# A nanobody interface on the flagellar protein FliS

A leucine ends the FliS chain shown here, at the tip of a hydrophobic tail that extends from a helix. This tail and the neighboring helical surface form the site for a nanobody (VHH). All structures and binding outcomes below are computational predictions, with no affinity measurements behind them.

Target sequence: MTENYIRDYMRLAYQEAVNVQRLFVDAMKSTGVKERLWAHLDAFQRNVNTMNEFMYHTSEVENAAQYVKFLEQAKLFRQLVDEKLKNHSYTKSDRDKIYDAVMALDSAMPLAL

Starting nanobody: QVQLQESGGGLVQAGGSLRLSCAASGSDLYINAMGWYRQAPGKEREFVAAIKRSGSTEYADSVKGRFTISRDNAKNTVYLQMNSLKPEDTAVYYCAVEDSFNGGRIYWGQGTQVTVSS

This is the structural model for those sequences.
């Protein structure tokens, strides 16, 4: 069930992206939230890396195109969040961009239902 | 833990319409996907429609063009507009939701009966 591992780590990565997005909203309201946000971003990256490893070592992946699109969007998501954290940028426009990046990940995921 | 409240089922004549609703509630929810399955007596539960948080949809071939799924992300509520109903649409309709925080665990509603008379 090796394709199931690809899907499972994709889901874990997506969950961490949602956690990042939710904490990014809260970062405007609470000092100290940034370390928690960074921890989730790190977990996001670990799950993406593991997903990518299973992709590389798995033959006959039915949903390969969707997983590749997800990995592409994951790279863009990470770059976006890194930029906002580096620049201490937490505007409404920044929050909207993070939300849109999470929706791009969602759109790339195979339907679970 | 997620609680699902389904509504909108009932008896309707062929060619009629019904709108199903399913509201998800619980603490700290983030619902990835929401959808509907149905099960007619003596048959296996079958996929009807699903919608992702992004708005992307999928439909079973048997309902395309007649059923429309939509969701309100703020209310964690999914809707199924069923038009041009046929007797073969008669089934118990089950809401299904995927919760992000439980590793993608899928929660099922209790079901609502849809009966289409000829």
């Amino acid at each position: 069930m090796t394709e199931n591992y690809i899907r499972d780590y994709m889901r874990l990565a997506y969950q961490e992206a949602v956690n990042v997005q939710r904490l990014f909203v809260d970062a405007m309201k609470s000092t100290g939230v940034k370390e928690r946000l960074w921890a989730h971003l790190d977990a996001f990256q670990r799950n993406v890396n593991t997903m990518n490893e299973f992709m590389y070592h798995t033959s006959e992946v039915e949903n390969a195109a969707q997983y590749v699109k997800f990995l592409e969007q994951a790279k863009l998501f990470r770059q976006l969040v890194d930029e906002k954290l580096k620049n201490h940028s937490y505007t409404k426009s920044d929050r909207d961009k993070i939300y849109d990046a999470v929706m791009a990940l969602d759109s790339a995921m195979p339907l679970a239902l | 833990q997620v609680q699902l409240q389904e509504s909108g089922g009932g008896l309707v004549q062929a060619g009629g319409s019904l709108r199903l609703s399913c509201a998800a509630s619980g603490s700290d929810l983030y619902i990835n996907a929401m959808g509907w399955y149905r099960q007619a007596p003596g048959k296996e539960r079958e996929f009807v429609a699903a919608i992702k948080r992004s708005g992307s949809t999928e439909y079973a071939d048997s309902v395309k063009g007649r059923f429309t799924i939509s969701r309100d992300n703020a209310k964690n509520t999914v809707y199924l507009q069923m038009n041009s109903l046929k007797p073969e649409d008669t089934a118990v309709y089950y809401c299904a939701v995927e919760d992000s925080f439980n590793g993608g665990r899928i929660y099922w509603g209790q079901g609502t009966q849809v009966t289409v008379s000829s």

Numbering runs sequentially along each chain and follows no antibody scheme. The target offers R11, Y14, Q15, V18 and R22 on one helical stretch, M103, D106 and S107 on another, and M109, L111, A112 and L113 in the tail. Each round makes substitutions in the running best nanobody and is judged against it.

## CDR1 and CDR3 beside target V18 and R11

Round 1 pairs Y30K in CDR1 with G103A in CDR3. Y30 rests on target V18, while G103 only grazes target R11 and Q15. The pair is predicted to weaken binding, and the variant has no reliable pose. Lysine may cover valine less well than a ring does, or the loop may need glycine's flexibility.

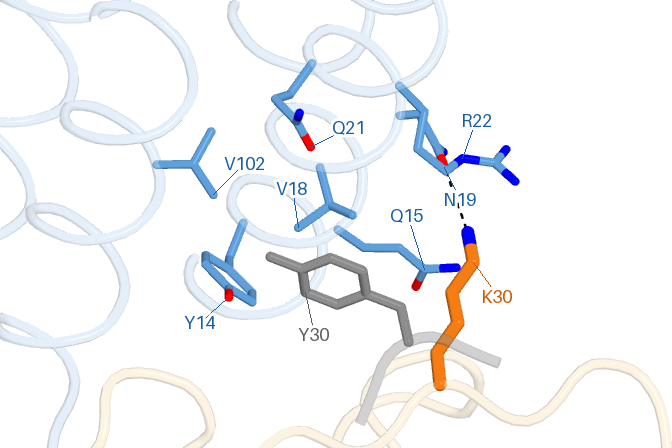
Y30K near target Y14, V18 and R22, with the old side chain gray, the new one orange and target residues blue. Here and below, any dashes link polar atoms that lie close in one sampled model; some don't hold up in repeat predictions, and the text doesn't count them.

Round 2 makes E98W and I106V in CDR3, where E98 forms a salt bridge with target R11 and I106 lies against target L113. Predicted binding is weaker, with no dependable placement. Added bulk, lost charge or a shorter hydrophobic side chain could each be responsible.

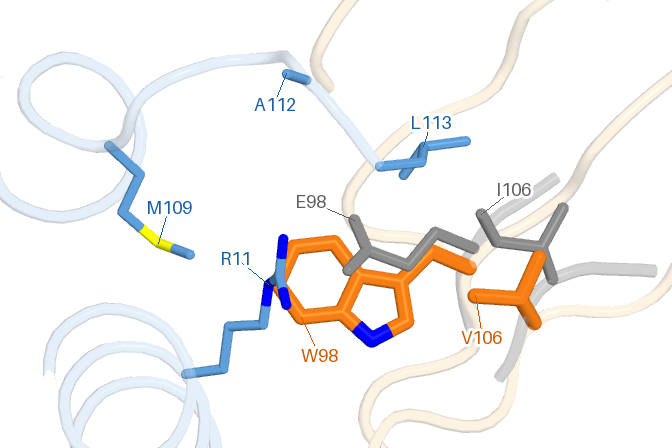
E98W and I106V with target R11, A112 and L113.

Round 3 tries F101W, enlarging a CDR3 ring that leans on target R22. This is expected to reduce affinity. The pose is too uncertain to read, though the larger indole may fit poorly against the helix.

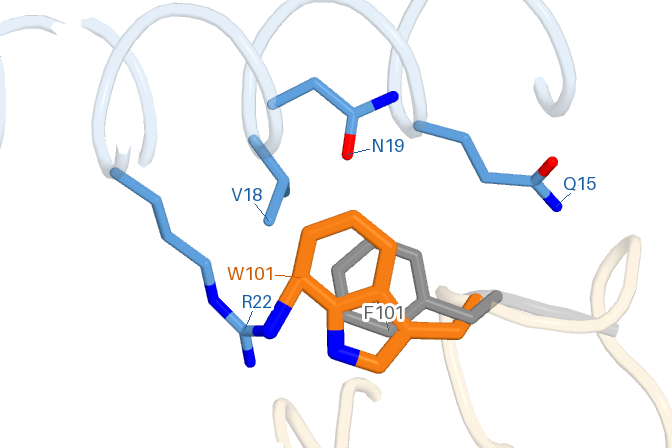
F101W beside target Q15, V18, N19 and R22.

Round 4 combines Y30F and S100Y. Y30 touches target V18, and the backbone of S100 hydrogen-bonds to target Q15. The variant is inferior by the score and finds no settled pose, so the lost hydroxyl at 30 cannot be separated from the added ring at 100. The starting design remains the running best.

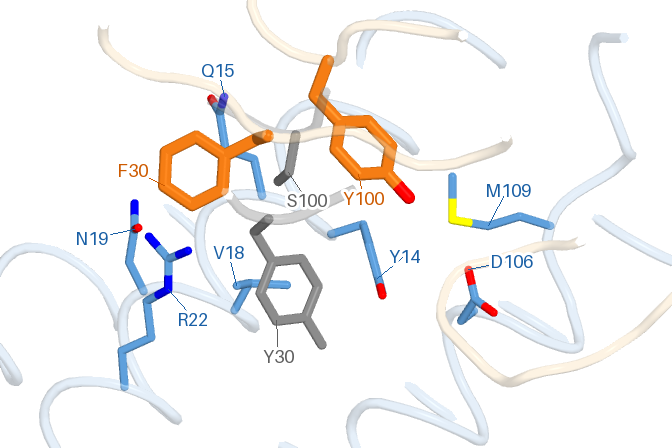
Y30F and S100Y near target Y14, Q15 and V18.

## CDR2 and the near side of CDR3

Round 5 brings R53L in CDR2 together with S100N. R53 lies on target M103 and makes a backbone hydrogen bond to target D106, while the S100 backbone bonds to target Q15. The combination is predicted to strengthen binding and becomes the running best. L53 keeps the M103 contact without the backbone bond, and N100 keeps its bond while adding packing against Q15. Binder E98 loses its salt bridge to target R11. Leucine plausibly suits the nonpolar methionine, but either substitution could account for the gain.

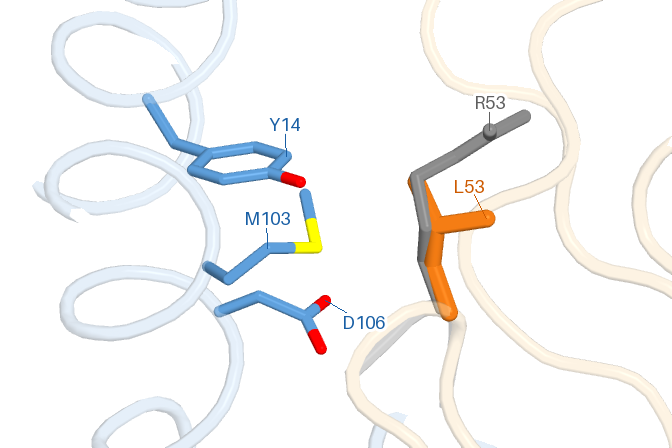
R53L with target Y14, M103 and D106.

Round 6 tests S54D. This CDR2 serine nestles against target M103, D106 and S107, bonding to D106 through both backbone and side chain. Predicted binding is much weaker, and no trustworthy pose emerges. Aspartate probably replaces a hydrogen-bond donor with a charge that repels D106.

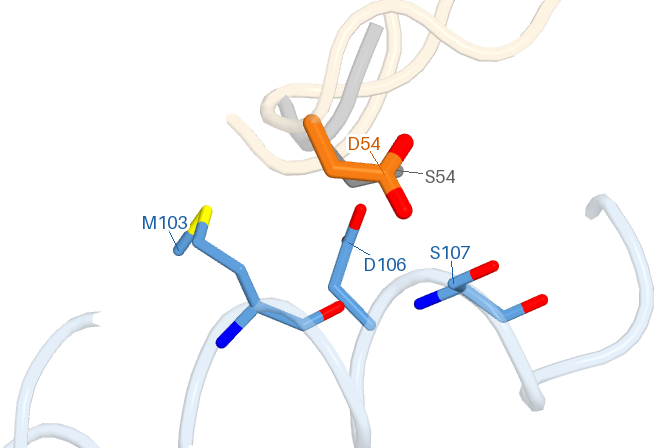
S54D laid onto the earlier design's pose, by target M103, D106 and S107.

Round 7 makes N100R, at a residue that packs against target Q15 and bonds to it through the backbone. Affinity is expected to fall sharply. Without a reliable pose the cause is uncertain, but a long, charged side chain may be hard to accommodate here.

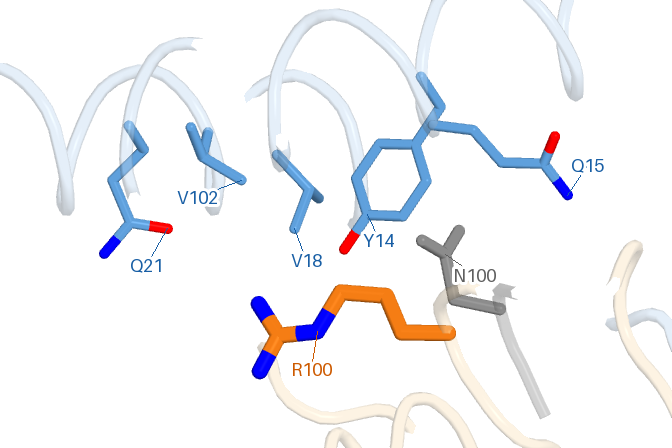
N100R near target Y14, Q15 and V18.

Round 8 introduces V97I at the start of CDR3, where valine just brushes target L113. Predicted binding is essentially unchanged, and the running best keeps valine. I97 makes no consistent target contact, which suggests a peripheral position.

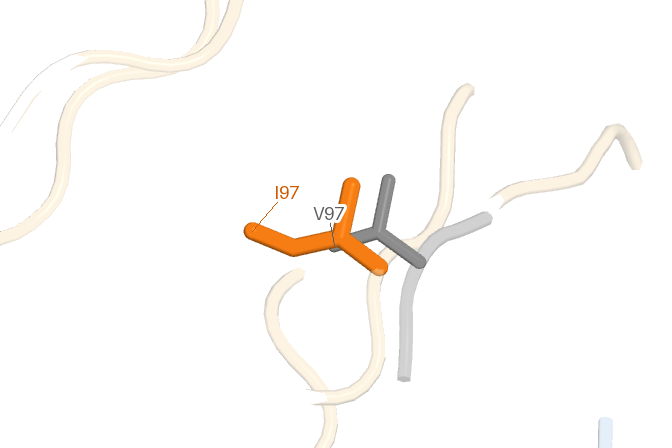
V97I, with no target residue close enough to be drawn.

## Between the target helices and the tail

Round 9 makes N32E in CDR1, where asparagine has only glancing contact with target Y14 and D106. The substitution is expected to enhance affinity and is carried forward. E32 packs against target D106 and M109, despite sharing the aspartate's negative charge. Binder Y30 gains packing and a hydrogen bond with target Y14, and binder E98 meets target A112, while binder D28 and F101 both let go of target R22. A better overall seating seems to outweigh the repulsion.

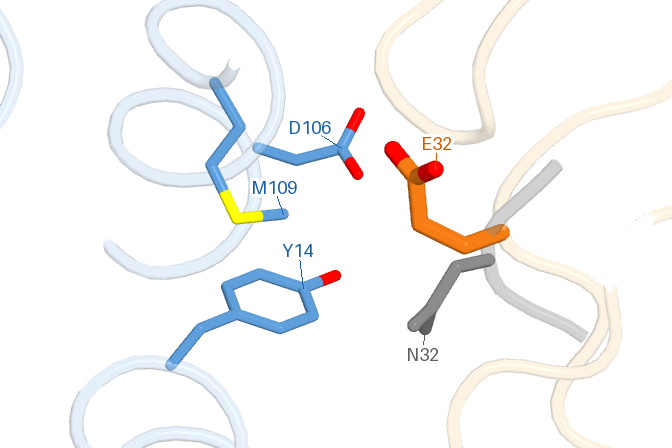
N32E among target Y14, D106 and M109.

Round 10 couples A50F in CDR2 with F101S. A50 touches target L111, and F101 now covers target Q15 and V18. The variant is far inferior by the score, with no credible pose. A ring at 50 may crowd the tail, and serine at 101 may leave V18 uncovered.

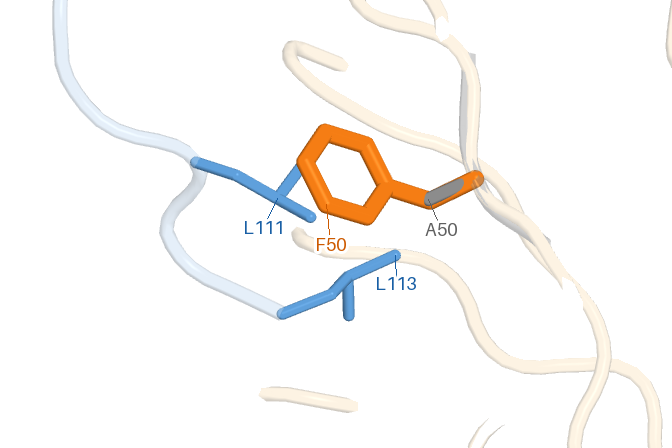
A50F laid onto the earlier design's pose, next to target L111 and L113.

Round 11 joins E32R with F101V. E32 sits against target D106 and M109, and F101 against target Q15 and V18. Predicted binding is much weaker, and the placement is unresolved. Arginine looks complementary to D106, but its length, or the loss of the ring at 101, may cost more than charge pairing could return.

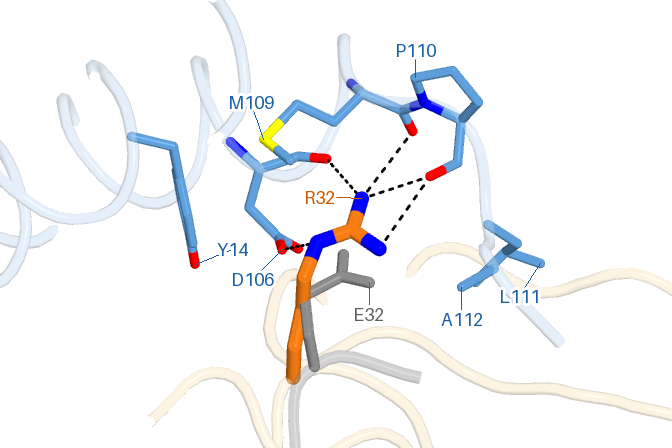
E32R near target Y14, D106 and M109.

Round 12 tries A33E, replacing a CDR1 alanine that touches target L113. It is predicted to weaken binding greatly and yields no dependable pose. A carboxylate is probably a costly neighbor for the tail's leucines.

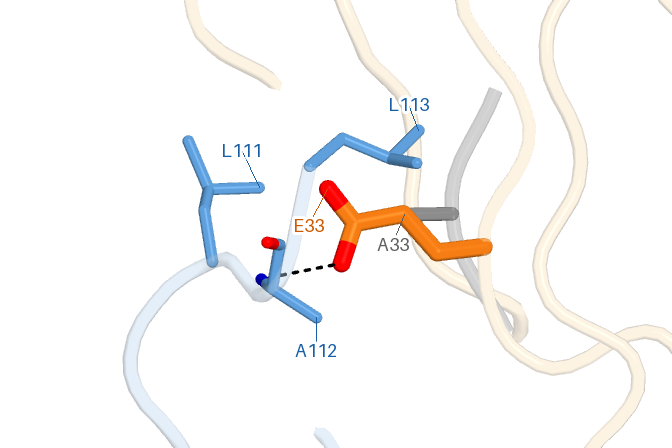
A33E beside target L111, A112 and L113.

Round 13 returns to F101W, with the phenylalanine now on target Q15 and V18. A large drop in affinity is expected. W101 keeps those contacts and reaches target R22, but binder E32 leaves target D106 and M109, and binder N100 loses its hydrogen bond to Q15. The bigger ring appears to unseat other parts of the interface.

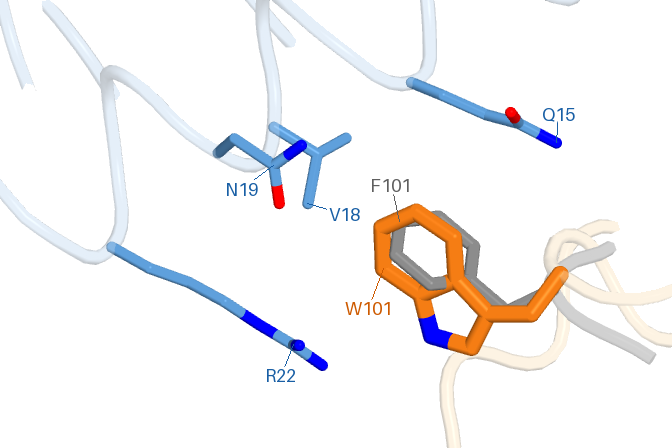
F101W with target Q15, V18, N19 and R22.

Round 14 makes S56N in CDR2 and I106Y in CDR3. S56 hydrogen-bonds to target S107, and I106 contacts target L113. Predicted binding is far weaker, with no convincing pose. Both replacements are larger, and either might disturb a close fit.

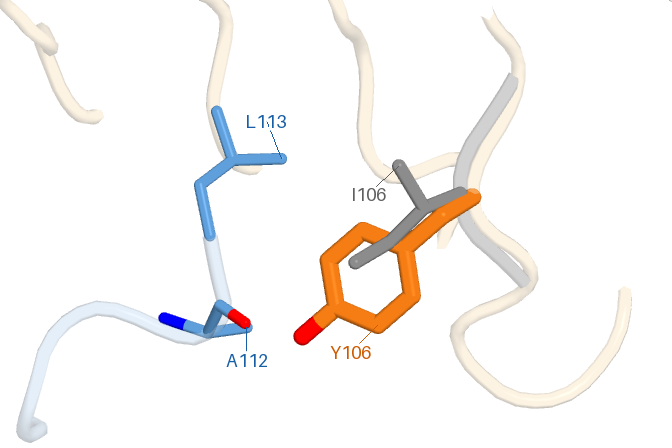
I106Y laid onto the earlier design's pose, by target A112 and L113.

Round 15 tests E98N, where glutamate rests on target A112. The score is about level, so the running best retains E98. N98 hydrogen-bonds to the A112 backbone, binder Y37 bonds to the backbone of target L113, and binder F101 regains target R22. Binder N100 loses its bond to target Q15, and these gains and losses may simply cancel.

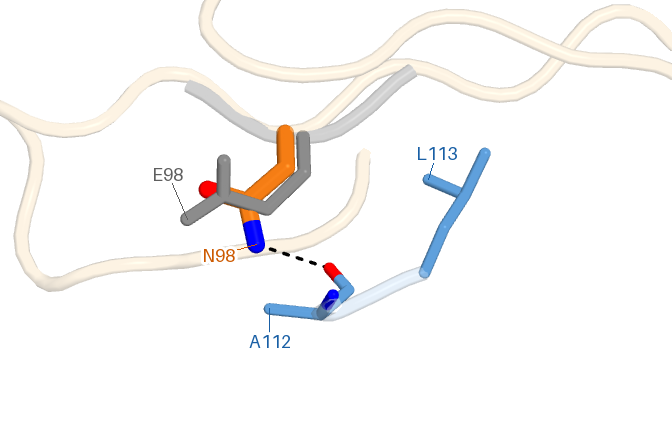
E98N next to target A112 and L113.

## The Y14–Q15 surface and the contacts around it

Round 16 makes N100L. The asparagine lies against target Y14 and hydrogen-bonds to target Q15. Predicted binding is stronger, and leucine joins the running best. L100 packs against both residues, and the salt bridge from binder E98 to target R11 returns. A medium-sized nonpolar side chain seems to suit the tyrosine ring and the glutamine's methylenes well enough to make the hydrogen bond dispensable.

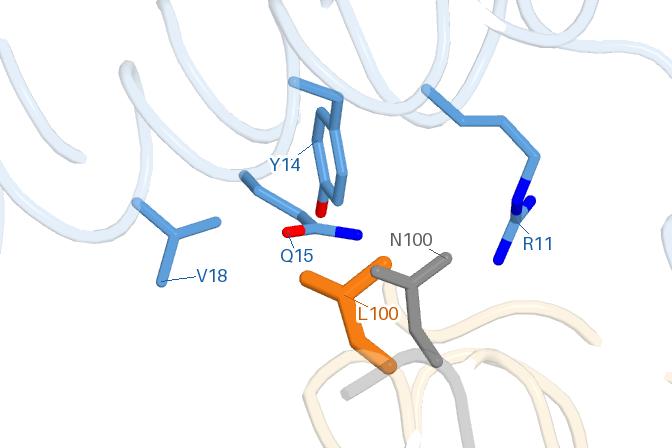
N100L with target R11, Y14, Q15 and V18.

Round 17 revisits A33E, with alanine still touching target L113. It is expected to reduce affinity. E33 contacts target L111, A112 and L113 and bonds to the backbone of the latter two, while binder E32 gains target Y14. However, binder K52 loses its bond to the backbone of target S107, and binder E98 leaves A112. The new bonds probably do not repay these losses and the cost of burying a charge.

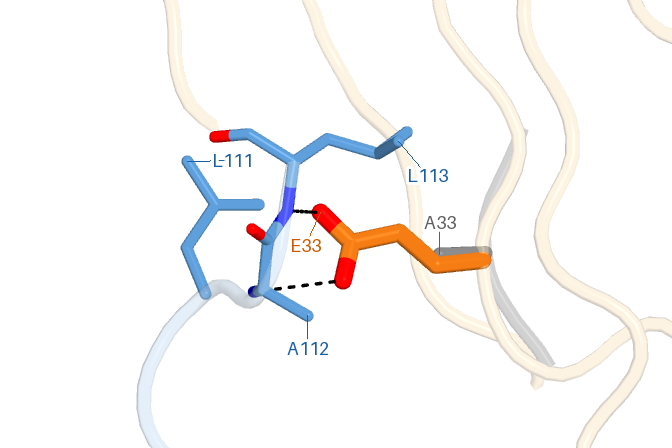
A33E against target L111, A112 and L113.

Round 18 combines S54M and L100N. S54 bonds to target D106 and touches target M103 and S107, while L100 covers target Y14 and Q15. The pair is predicted to weaken binding severely, leaving no reliable pose. It reverses the gain of round 16, and methionine probably adds a penalty by bringing bulk in place of the serine hydroxyl.

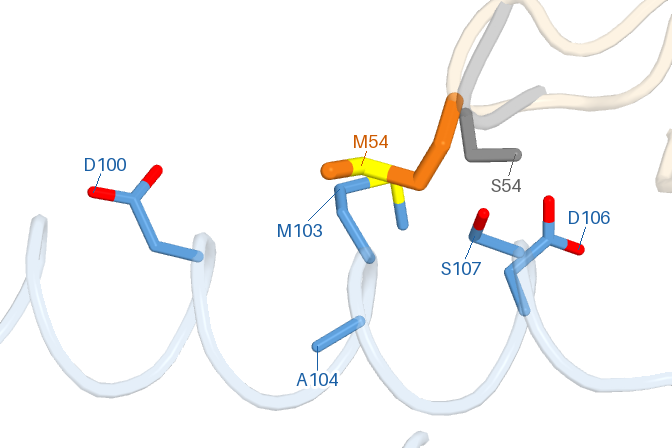
S54M laid onto the earlier design's pose, near target M103, D106 and S107.

Round 19 puts A33E and F101W together, replacing the alanine on target L113 and the ring on target Q15 and V18. Predicted binding is much weaker. E33 again bonds to the backbone of target A112 and L113, and W101 stays on Q15 and V18, but binder F47 loses target L111 and binder K52 its bond to target S107. Neither substitution appears to compensate for the other.

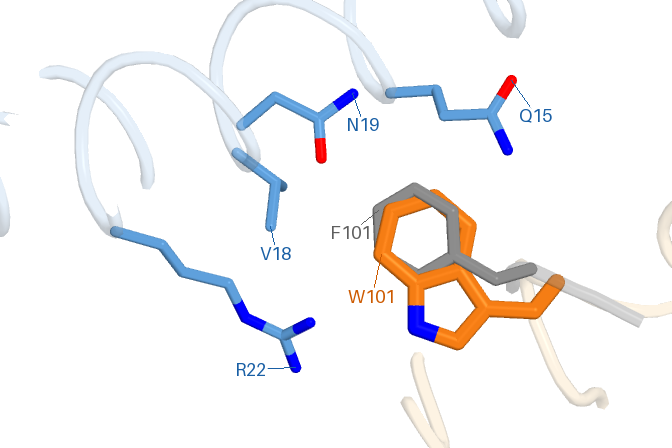
F101W near target Q15, V18, N19 and R22.

## The whole interface

The best design comes from round 16 and differs from the start by N32E, R53L and S100L. Its predicted binding is far stronger than that of the starting nanobody, and its interface is modelled with confidence.

Best design: QVQLQESGGGLVQAGGSLRLSCAASGSDLYIEAMGWYRQAPGKEREFVAAIKLSGSTEYADSVKGRFTISRDNAKNTVYLQMNSLKPEDTAVYYCAVEDLFNGGRIYWGQGTQVTVSS

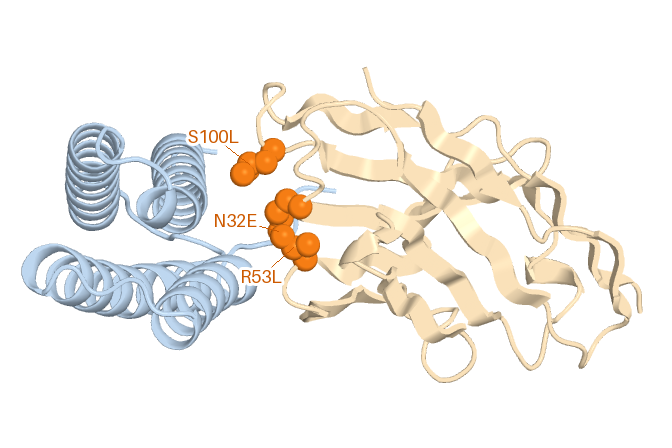
The final complex, with FliS pale blue, the nanobody pale orange and side chains that differ from the start as orange spheres.

The predictions favor close-fitting cover of target Y14, Q15 and V18, supplied by binder Y30, leucine at 100 and phenylalanine at 101. Around target D106 they favor serine at binder 54 and, despite its charge, glutamate at 32. Binder L53 covers target M103, although its benefit is never isolated. Binder K52, never varied, bonds to the backbone of target D106, S107 and M109, with binder S56 also holding S107.

The tail's leucines meet mostly nonpolar partners in binder A33, F47, A50 and I106, with E58 alongside. Binder E98 pairs with target R11, though asparagine scores similarly in the earlier design where that salt bridge is absent.

The clearest substitutions to avoid are A33E, S54D, arginine at 100 and F101W. Overall, the predictions favor side chains that fit while preserving neighboring contacts over those that merely touch more of FliS.